# Substitutions in a nanobody modelled against the recombinase IntI4

The target is IntI4, a site-specific recombinase from Gammaproteobacteria, or possibly one domain of it: MNKSPFLQHIIETMREKRYAKRTIEAYIYWIKFYINFHNKQHPAQLNDSDVETFLNFLVIKGKVAAQTQAGALNALSFLYKVIIEKPITLKLNFVRSQRQQKLPNAYLDIHCNKTIKLILNQCIMEKA

The starting binder is a 114-residue nanobody: QVQLVESGGGLVQVGGSLRLSCVVSGSIFGLASIGWYRQAPGKRREMVADISFFDDIDYAGSVKGRFTISRDNAKKTSYLQMNNVKPEDTGVYYCRLDFRGDYWGQGTQVTVSS

Backbone model:
Amino acid sequence: MNKSPFLQHIIETMREKRYAKRTIEAYIYWIKFYINFHNKQHPAQLNDSDVETFLNFLVIKGKVAAQTQAGALNALSFLYKVIIEKPITLKLNFVRSQRQQKLPNAYLDIHCNKTIKLILNQCIMEKA
Amino acid sequence: QVQLVESGGGLVQVGGSLRLSCVVSGSIFGLASIGWYRQAPGKRREMVADISFFDDIDYAGSVKGRFTISRDNAKKTSYLQMNNVKPEDTGVYYCRLDFRGDYWGQGTQVTVSS
Repeated sequence: MNKSPFLQHIIETMREKRYAKRTIEAYIYWIKFYINFHNKQHPAQLNDSDVETFLNFLVIKGKVAAQTQAGALNALSFLYKVIIEKPITLKLNFVRSQRQQKLPNAYLDIHCNKTIKLILNQCIMEKA
Repeated sequence: QVQLVESGGGLVQVGGSLRLSCVVSGSIFGLASIGWYRQAPGKRREMVADISFFDDIDYAGSVKGRFTISRDNAKKTSYLQMNNVKPEDTGVYYCRLDFRGDYWGQGTQVTVSS
């Protein structure tokens, strides 16, 4: 799944816009997660409420820090503004994390990945 | 200004093979789901094969094992390889792109003769 033309297009677009490699990797991570969270539905078919649902999931189930939730929102804002050309509105209504990240980003990425992956797997099983 | 042009249709004998092509003009090819649909006379247009924007492939039950969908992103082209064709495969075949709405080609006729 990592060689999707869709994801490759996003990577190439971000390189042309001079995004840092770590930022590209982070955005691709969140965009892939968002797509899989919505059962691989095309992001162009989704709207603001679907973004809100995902951001709420990250806090309520994923227990992510505010910094992490903000990163996800940044990635999705880029996706919809630059790639889909259907910008999300600035008045999204979602639960904002009040958790503060106390560990380095590399350590947080490891813990967030494991927790989020487990929760995603449970969501998939519940739909079956 | 997205345009889809199908080609490769024609007359083919039962059990034979045919390869359809859909060339897409425009930058959205890599961002879209792309599919093939067909319409027999007097019937509704039906899905034949689809390759999602995320590379999941789906086939109608009636063509599984006989037809293969693929795409070449460098050429902005989708292919439908039709093998072991049957009389019920006769119809007009349409290419579809799905990205912020539907884009359709004008269709290419496939006729299976016995």

The site combines hydrophobic helix residues of the target (Phe6, Leu7, Ile35, Ile83, Ile84) with polar loop residues (Ser4, Lys40, Gln41, His42, Glu85). The nanobody meets it through Leu31 in CDR1; Phe53, Phe54 and Asp56 in CDR2; Phe99 and Arg100 in CDR3; and framework residues Arg71 and Asn73. Numbering runs sequentially along each chain and follows no antibody scheme.

All structures and effects on binding are a prediction model's estimates, not measurements. Each step alters the baseline, the best design so far. Substituted residues always belong to the nanobody, and the residues they touch belong to the target.

## Step 1: F54V

Phe54 in CDR2 lies against Ser4, Leu7, Ile35 and Lys40. Replacing it with valine is expected to make little difference, and the baseline stands. Val54 reaches only Lys40, suggesting that the ring's other contacts are dispensable here.

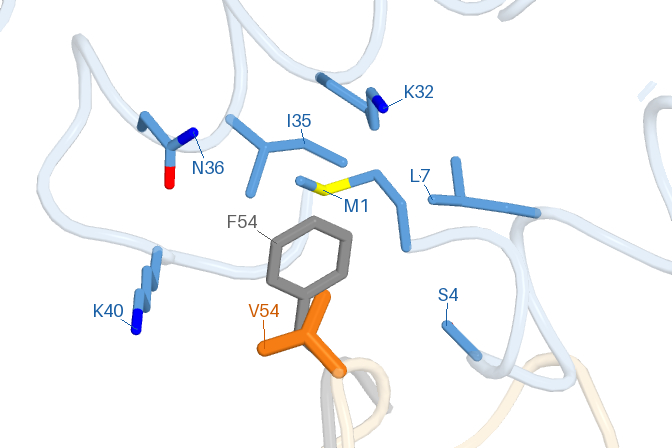
F54V near target Ser4, Leu7, Ile35 and Lys40, with the old side chain gray, the new one orange and target residues blue. In every panel, a dashed line is a polar contact in that particular model; the description keeps to bonds found in a majority of the models.

## Step 2: F54I/D55Y

Isoleucine replaces Phe54, and tyrosine replaces Asp55, which grazes Lys3, Ser4 and Pro5. The pair is expected to hurt greatly and is dropped. No reliable complex emerges. Since the similar valine is tolerated at 54, the bulky tyrosine is the likelier cause, though it is not tested alone.

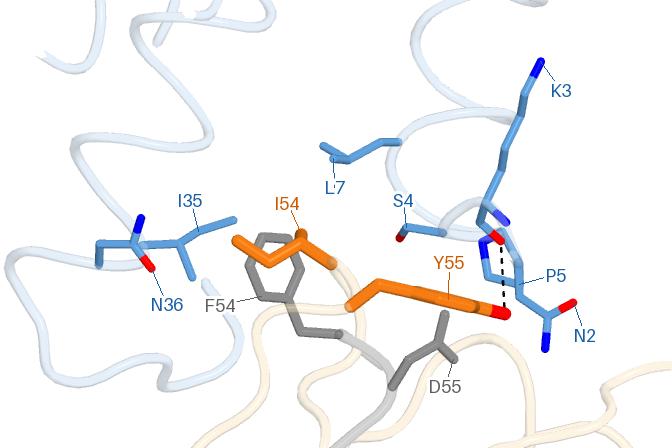
F54I/D55Y near target Lys3, Ser4, Pro5 and Leu7.

## Step 3: L31I/D56K

Leu31 in CDR1 nestles against Phe6, His9 and Ile83, and its backbone hydrogen-bonds to His42. Asp56 forms a salt bridge with Lys40. By the model, this variant is far less likely to bind, and it is rejected. Its placement is uncertain. Lysine may repel the target's Lys40, while isoleucine's earlier branch may fit poorly.

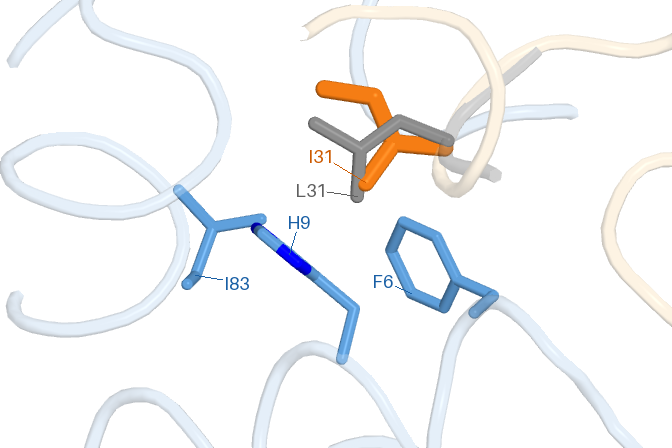
L31I beside target Phe6, His9 and Ile83.

## Step 4: L31F/F99Y

Leu31 leaves its place by Phe6, His9 and Ile83 to phenylalanine, while Phe99 in CDR3, resting on His42, Ala44 and Ile84, becomes tyrosine. The change is expected to reduce affinity sharply, so the baseline stays. The model finds no convincing arrangement. Both side chains grow, and either might crowd a snug contact.

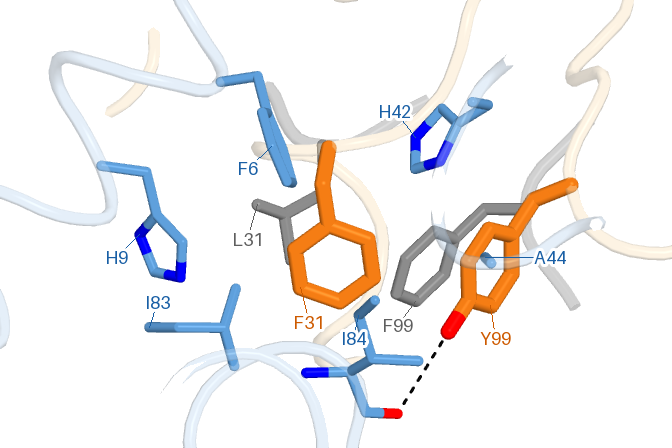
L31F/F99Y among target Phe6, His9, His42, Ala44, Ile83 and Ile84.

## Step 5: D98G/R100F

In CDR3, Asp98 brushes His42 and Gln45. Arg100 lies on Ile84, hydrogen-bonds to its backbone and pairs with Glu85. These substitutions are expected to hurt badly and are discarded. No dependable structure results, but a phenyl ring can supply neither of arginine's polar interactions, which may explain the loss.

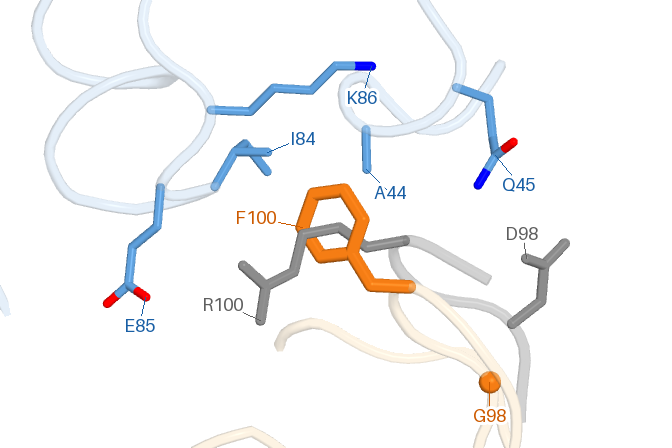
D98G/R100F near target Gln45, Ile84 and Glu85.

## Step 6: F53I/R100N

Phe53 in CDR2 sits among Phe6, Ile35, Gln41, His42 and Pro43, with a backbone hydrogen bond to Ser4. It becomes isoleucine, and asparagine replaces Arg100 beside Ile84 and Glu85. Binding is much less likely, by the model, and neither is kept. The complex is poorly defined, perhaps because both replacements are too short for their partners.

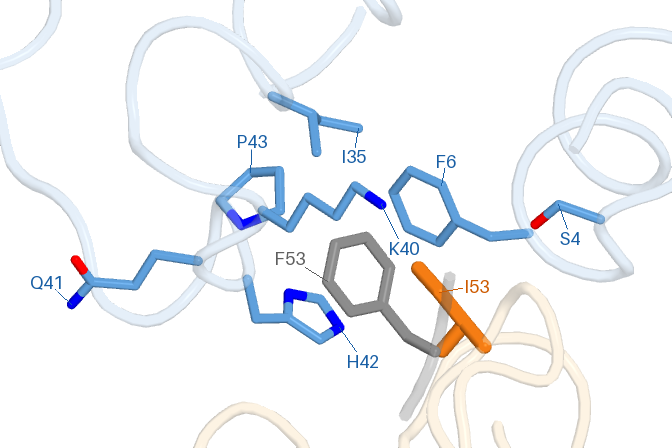
F53I, laid onto the baseline's pose, among target Phe6, Ile35, His42 and Pro43.

## Step 7: F54G/D56H

Glycine removes the Phe54 ring from Leu7 and Ile35, and histidine replaces the Asp56 that pairs with Lys40. This is expected to reduce affinity greatly, leaving the baseline unchanged. No trustworthy pose is found. Losing the negative charge, loosening CDR2 with glycine, or both could be responsible.

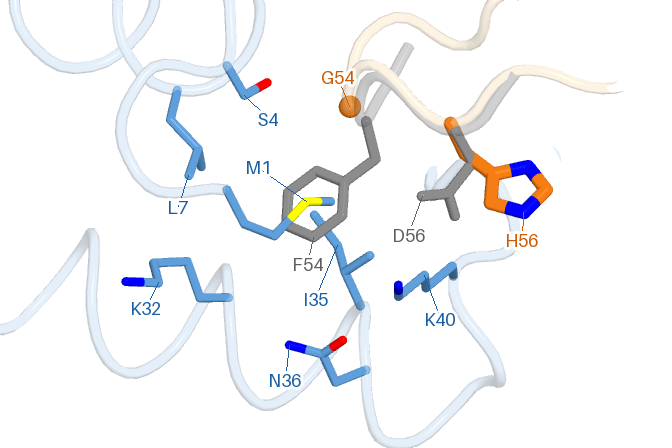
F54G/D56H, laid onto the baseline's pose, near target Leu7, Ile35 and Lys40.

## Step 8: F53Y/F54Y

Both CDR2 phenylalanines, which flank Ile35, gain a hydroxyl. Predicted affinity is about the same, and the baseline is retained. Tyr53 keeps the ring contacts, adds Lys40 and hydrogen-bonds to the backbone of Lys40 and Gln41, but loses the bond to Ser4. Tyr54 also leaves Ser4, while the nanobody's Asp55 settles against Pro5. Gains and losses may simply cancel.

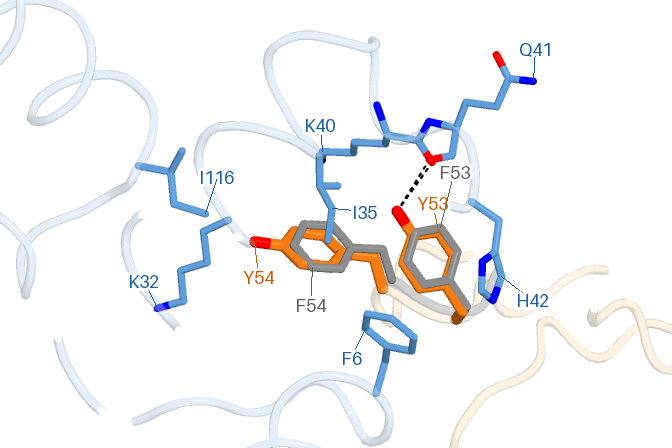
F53Y/F54Y near target Phe6, Ile35, Lys40, Gln41 and His42.

## Step 9: S33L/F54K

Ser33 in CDR1, barely reaching His42, becomes leucine, and Phe54, beside Leu7, Ile35 and Lys40, becomes lysine. The model makes this variant far less likely to bind, and it is set aside. With no reliable structure, the cause is open: leucine may be too large, or lysine may be unwelcome near the target's Lys40.

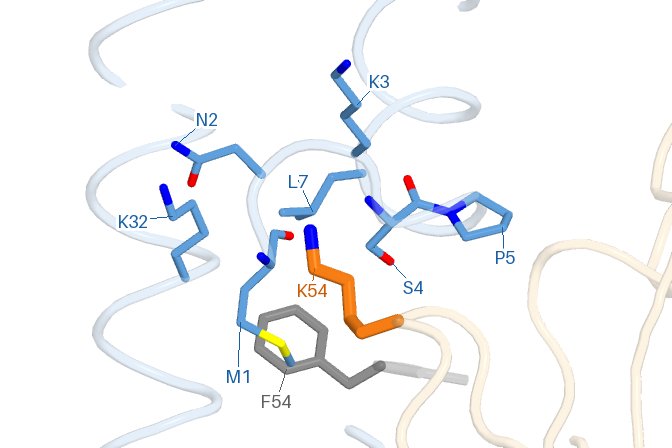
F54K, laid onto the baseline's pose, near target Ser4, Leu7 and Lys32.

## Step 10: D102T

Asp102 in CDR3 has no stable contact with the target. Threonine here is expected to enhance affinity, and the variant becomes the baseline. Thr102 makes no lasting contact either, but the nanobody's Phe99 gains a backbone hydrogen bond to Gln45. The effect is probably indirect, perhaps through the shape of CDR3.

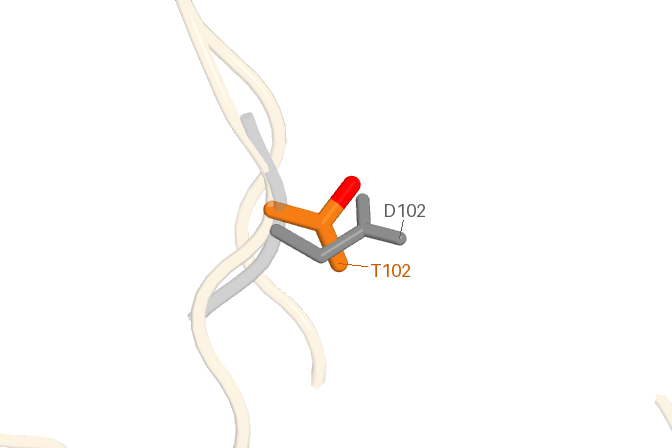
D102T, with no target residue close enough to draw.

## Step 11: D98N/R100H

Asp98, now grazing only His42, becomes asparagine, and histidine replaces Arg100 at Ile84 and Glu85. The pair is expected to hurt, so it is not adopted. Asn98 just reaches Gln45. His100 preserves the packing and hydrogen bond with Ile84 but loses the Glu85 salt bridge, a plausible cause of the decline.

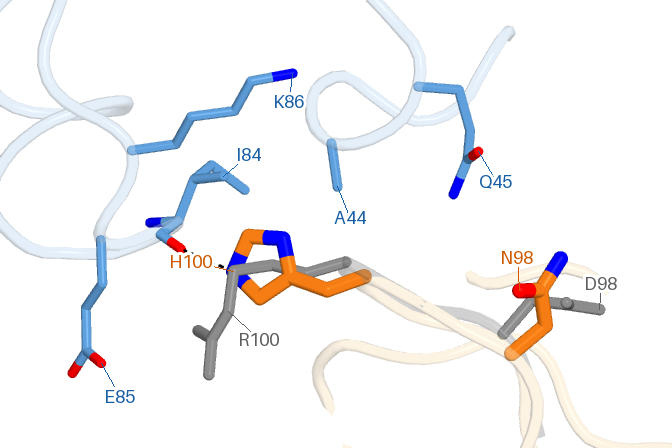
D98N/R100H near target Gln45, Ile84 and Glu85.

## Step 12: F53D/F54E

Acidic residues replace the two rings that cover Phe6, Leu7, Ile35 and their neighbors. This is expected to reduce affinity severely, and the baseline holds. The model cannot place the nanobody with confidence. Carboxylates are costly to bury against hydrophobic surface, and the nearby target Lys40 apparently cannot compensate.

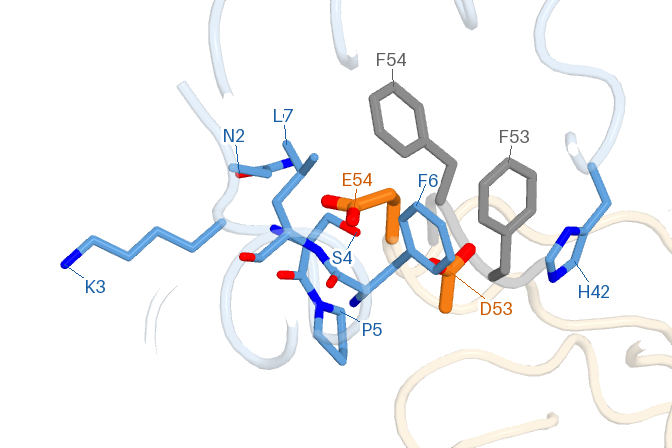
F53D/F54E, laid onto the baseline's pose, near target Ser4, Phe6, Leu7 and His42.

## Step 13: G30S/F54Y

Gly30 in CDR1 shares a backbone-to-backbone hydrogen bond with Phe6, and Phe54 touches Ser4, Leu7, Ile35 and Lys40. The variant is more likely to bind, by the model, and both substitutions enter the baseline. Ser30 keeps the backbone bond and adds a hydrogen bond to His9. Tyr54 gives up Ser4 but hydrogen-bonds to Asn36. Either hydroxyl may contribute, and their effects are not separated.

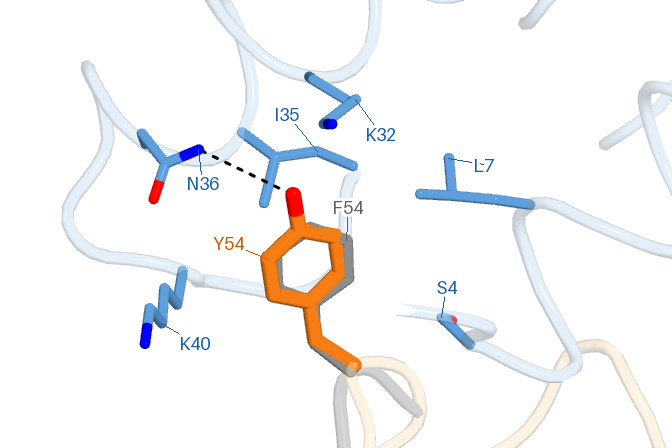
F54Y near target Leu7, Ile35, Asn36 and Lys40.

## Step 14: S33D/D98G

Ser33 lightly touches His42, and Asp98 skims His42 and Gln45. Together the substitutions are expected to help, and they are carried forward. Asp33 and Gly98 each only graze His42 and Gln45, so contacts do not explain the gain. Glycine's acceptance here does point toward R100F as the trouble in step 5.

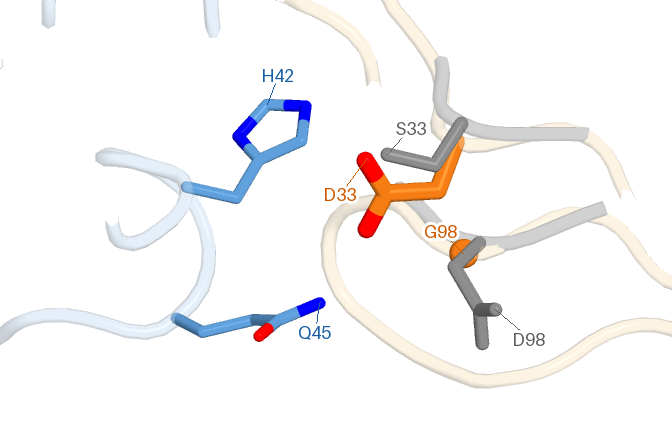
S33D/D98G near target His42 and Gln45.

## Step 15: S30V

Ser30 rests on Pro5 and hydrogen-bonds to His9 and the Phe6 backbone. Valine is expected to leave affinity essentially unchanged, so serine stays. Val30 only packs against His9. Either that contact compensates, or the lost hydrogen bonds matter little.

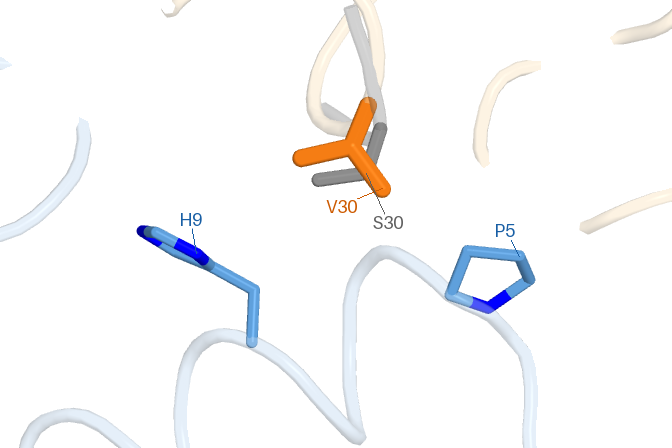
S30V beside target Pro5 and His9.

## Step 16: R100N

In this baseline, Arg100 lies on Ile84 and bonds to its backbone, though the Glu85 salt bridge no longer appears. Asparagine is expected to reduce affinity and is not kept. Asn100 loses Ile84 and barely reaches Ala44, suggesting that arginine's length matters even without the salt bridge.

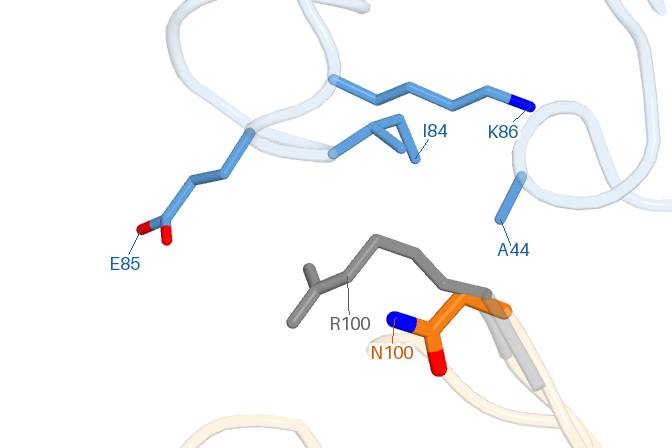
R100N near target Ala44, Ile84 and Glu85.

## The resulting design

The best design, from step 14, carries G30S/S33D/F54Y/D98G/D102T: QVQLVESGGGLVQVGGSLRLSCVVSGSIFSLADIGWYRQAPGKRREMVADISFYDDIDYAGSVKGRFTISRDNAKKTSYLQMNNVKPEDTGVYYCRLGFRGTYWGQGTQVTVSS

Its interface is confidently modelled, and it is predicted to be far more likely to bind than the starting nanobody. The Tyr54 bond to target Asn36 is absent from this structure, so that bond deserves little weight.

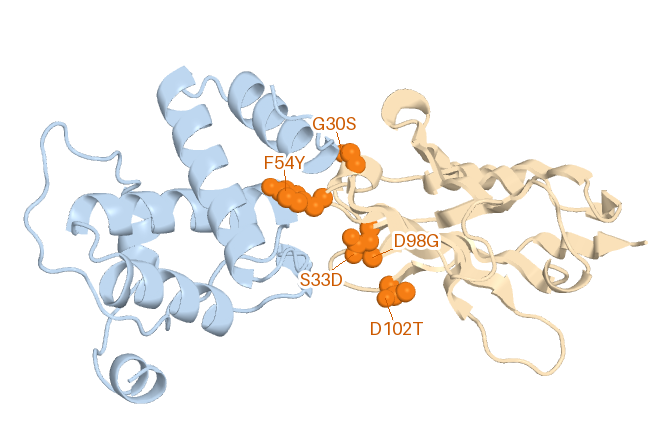
The final complex, with the target pale blue, the nanobody pale orange and side chains that differ from the start as orange spheres.

## What the target favors

The predictions favor a hydrophobic center: nanobody Leu31 against target Phe6, His9 and Ile83, an aromatic ring at 53 among target Phe6, Ile35 and Pro43, and nanobody Phe99 on target His42, Ala44 and Ile84. At the edges, they favor an acid at 56 facing target Lys40 and arginine at 100 reaching target Ile84. Only the arginine is supported by a lone substitution; the other preferences rest on contacts and paired changes.

There is more freedom at binder position 54, which accepts phenylalanine, tyrosine or valine, and at 30, which accepts serine or valine. Peripheral positions also count: the model prefers Thr102, and Asp33 together with Gly98, although none makes a substantial contact.

The predictions caution against charged residues at 53 and 54, losing the acid at 56, reshaping Leu31, adding bulk at 33 or 55, and replacing Arg100 with a shorter or purely hydrophobic side chain.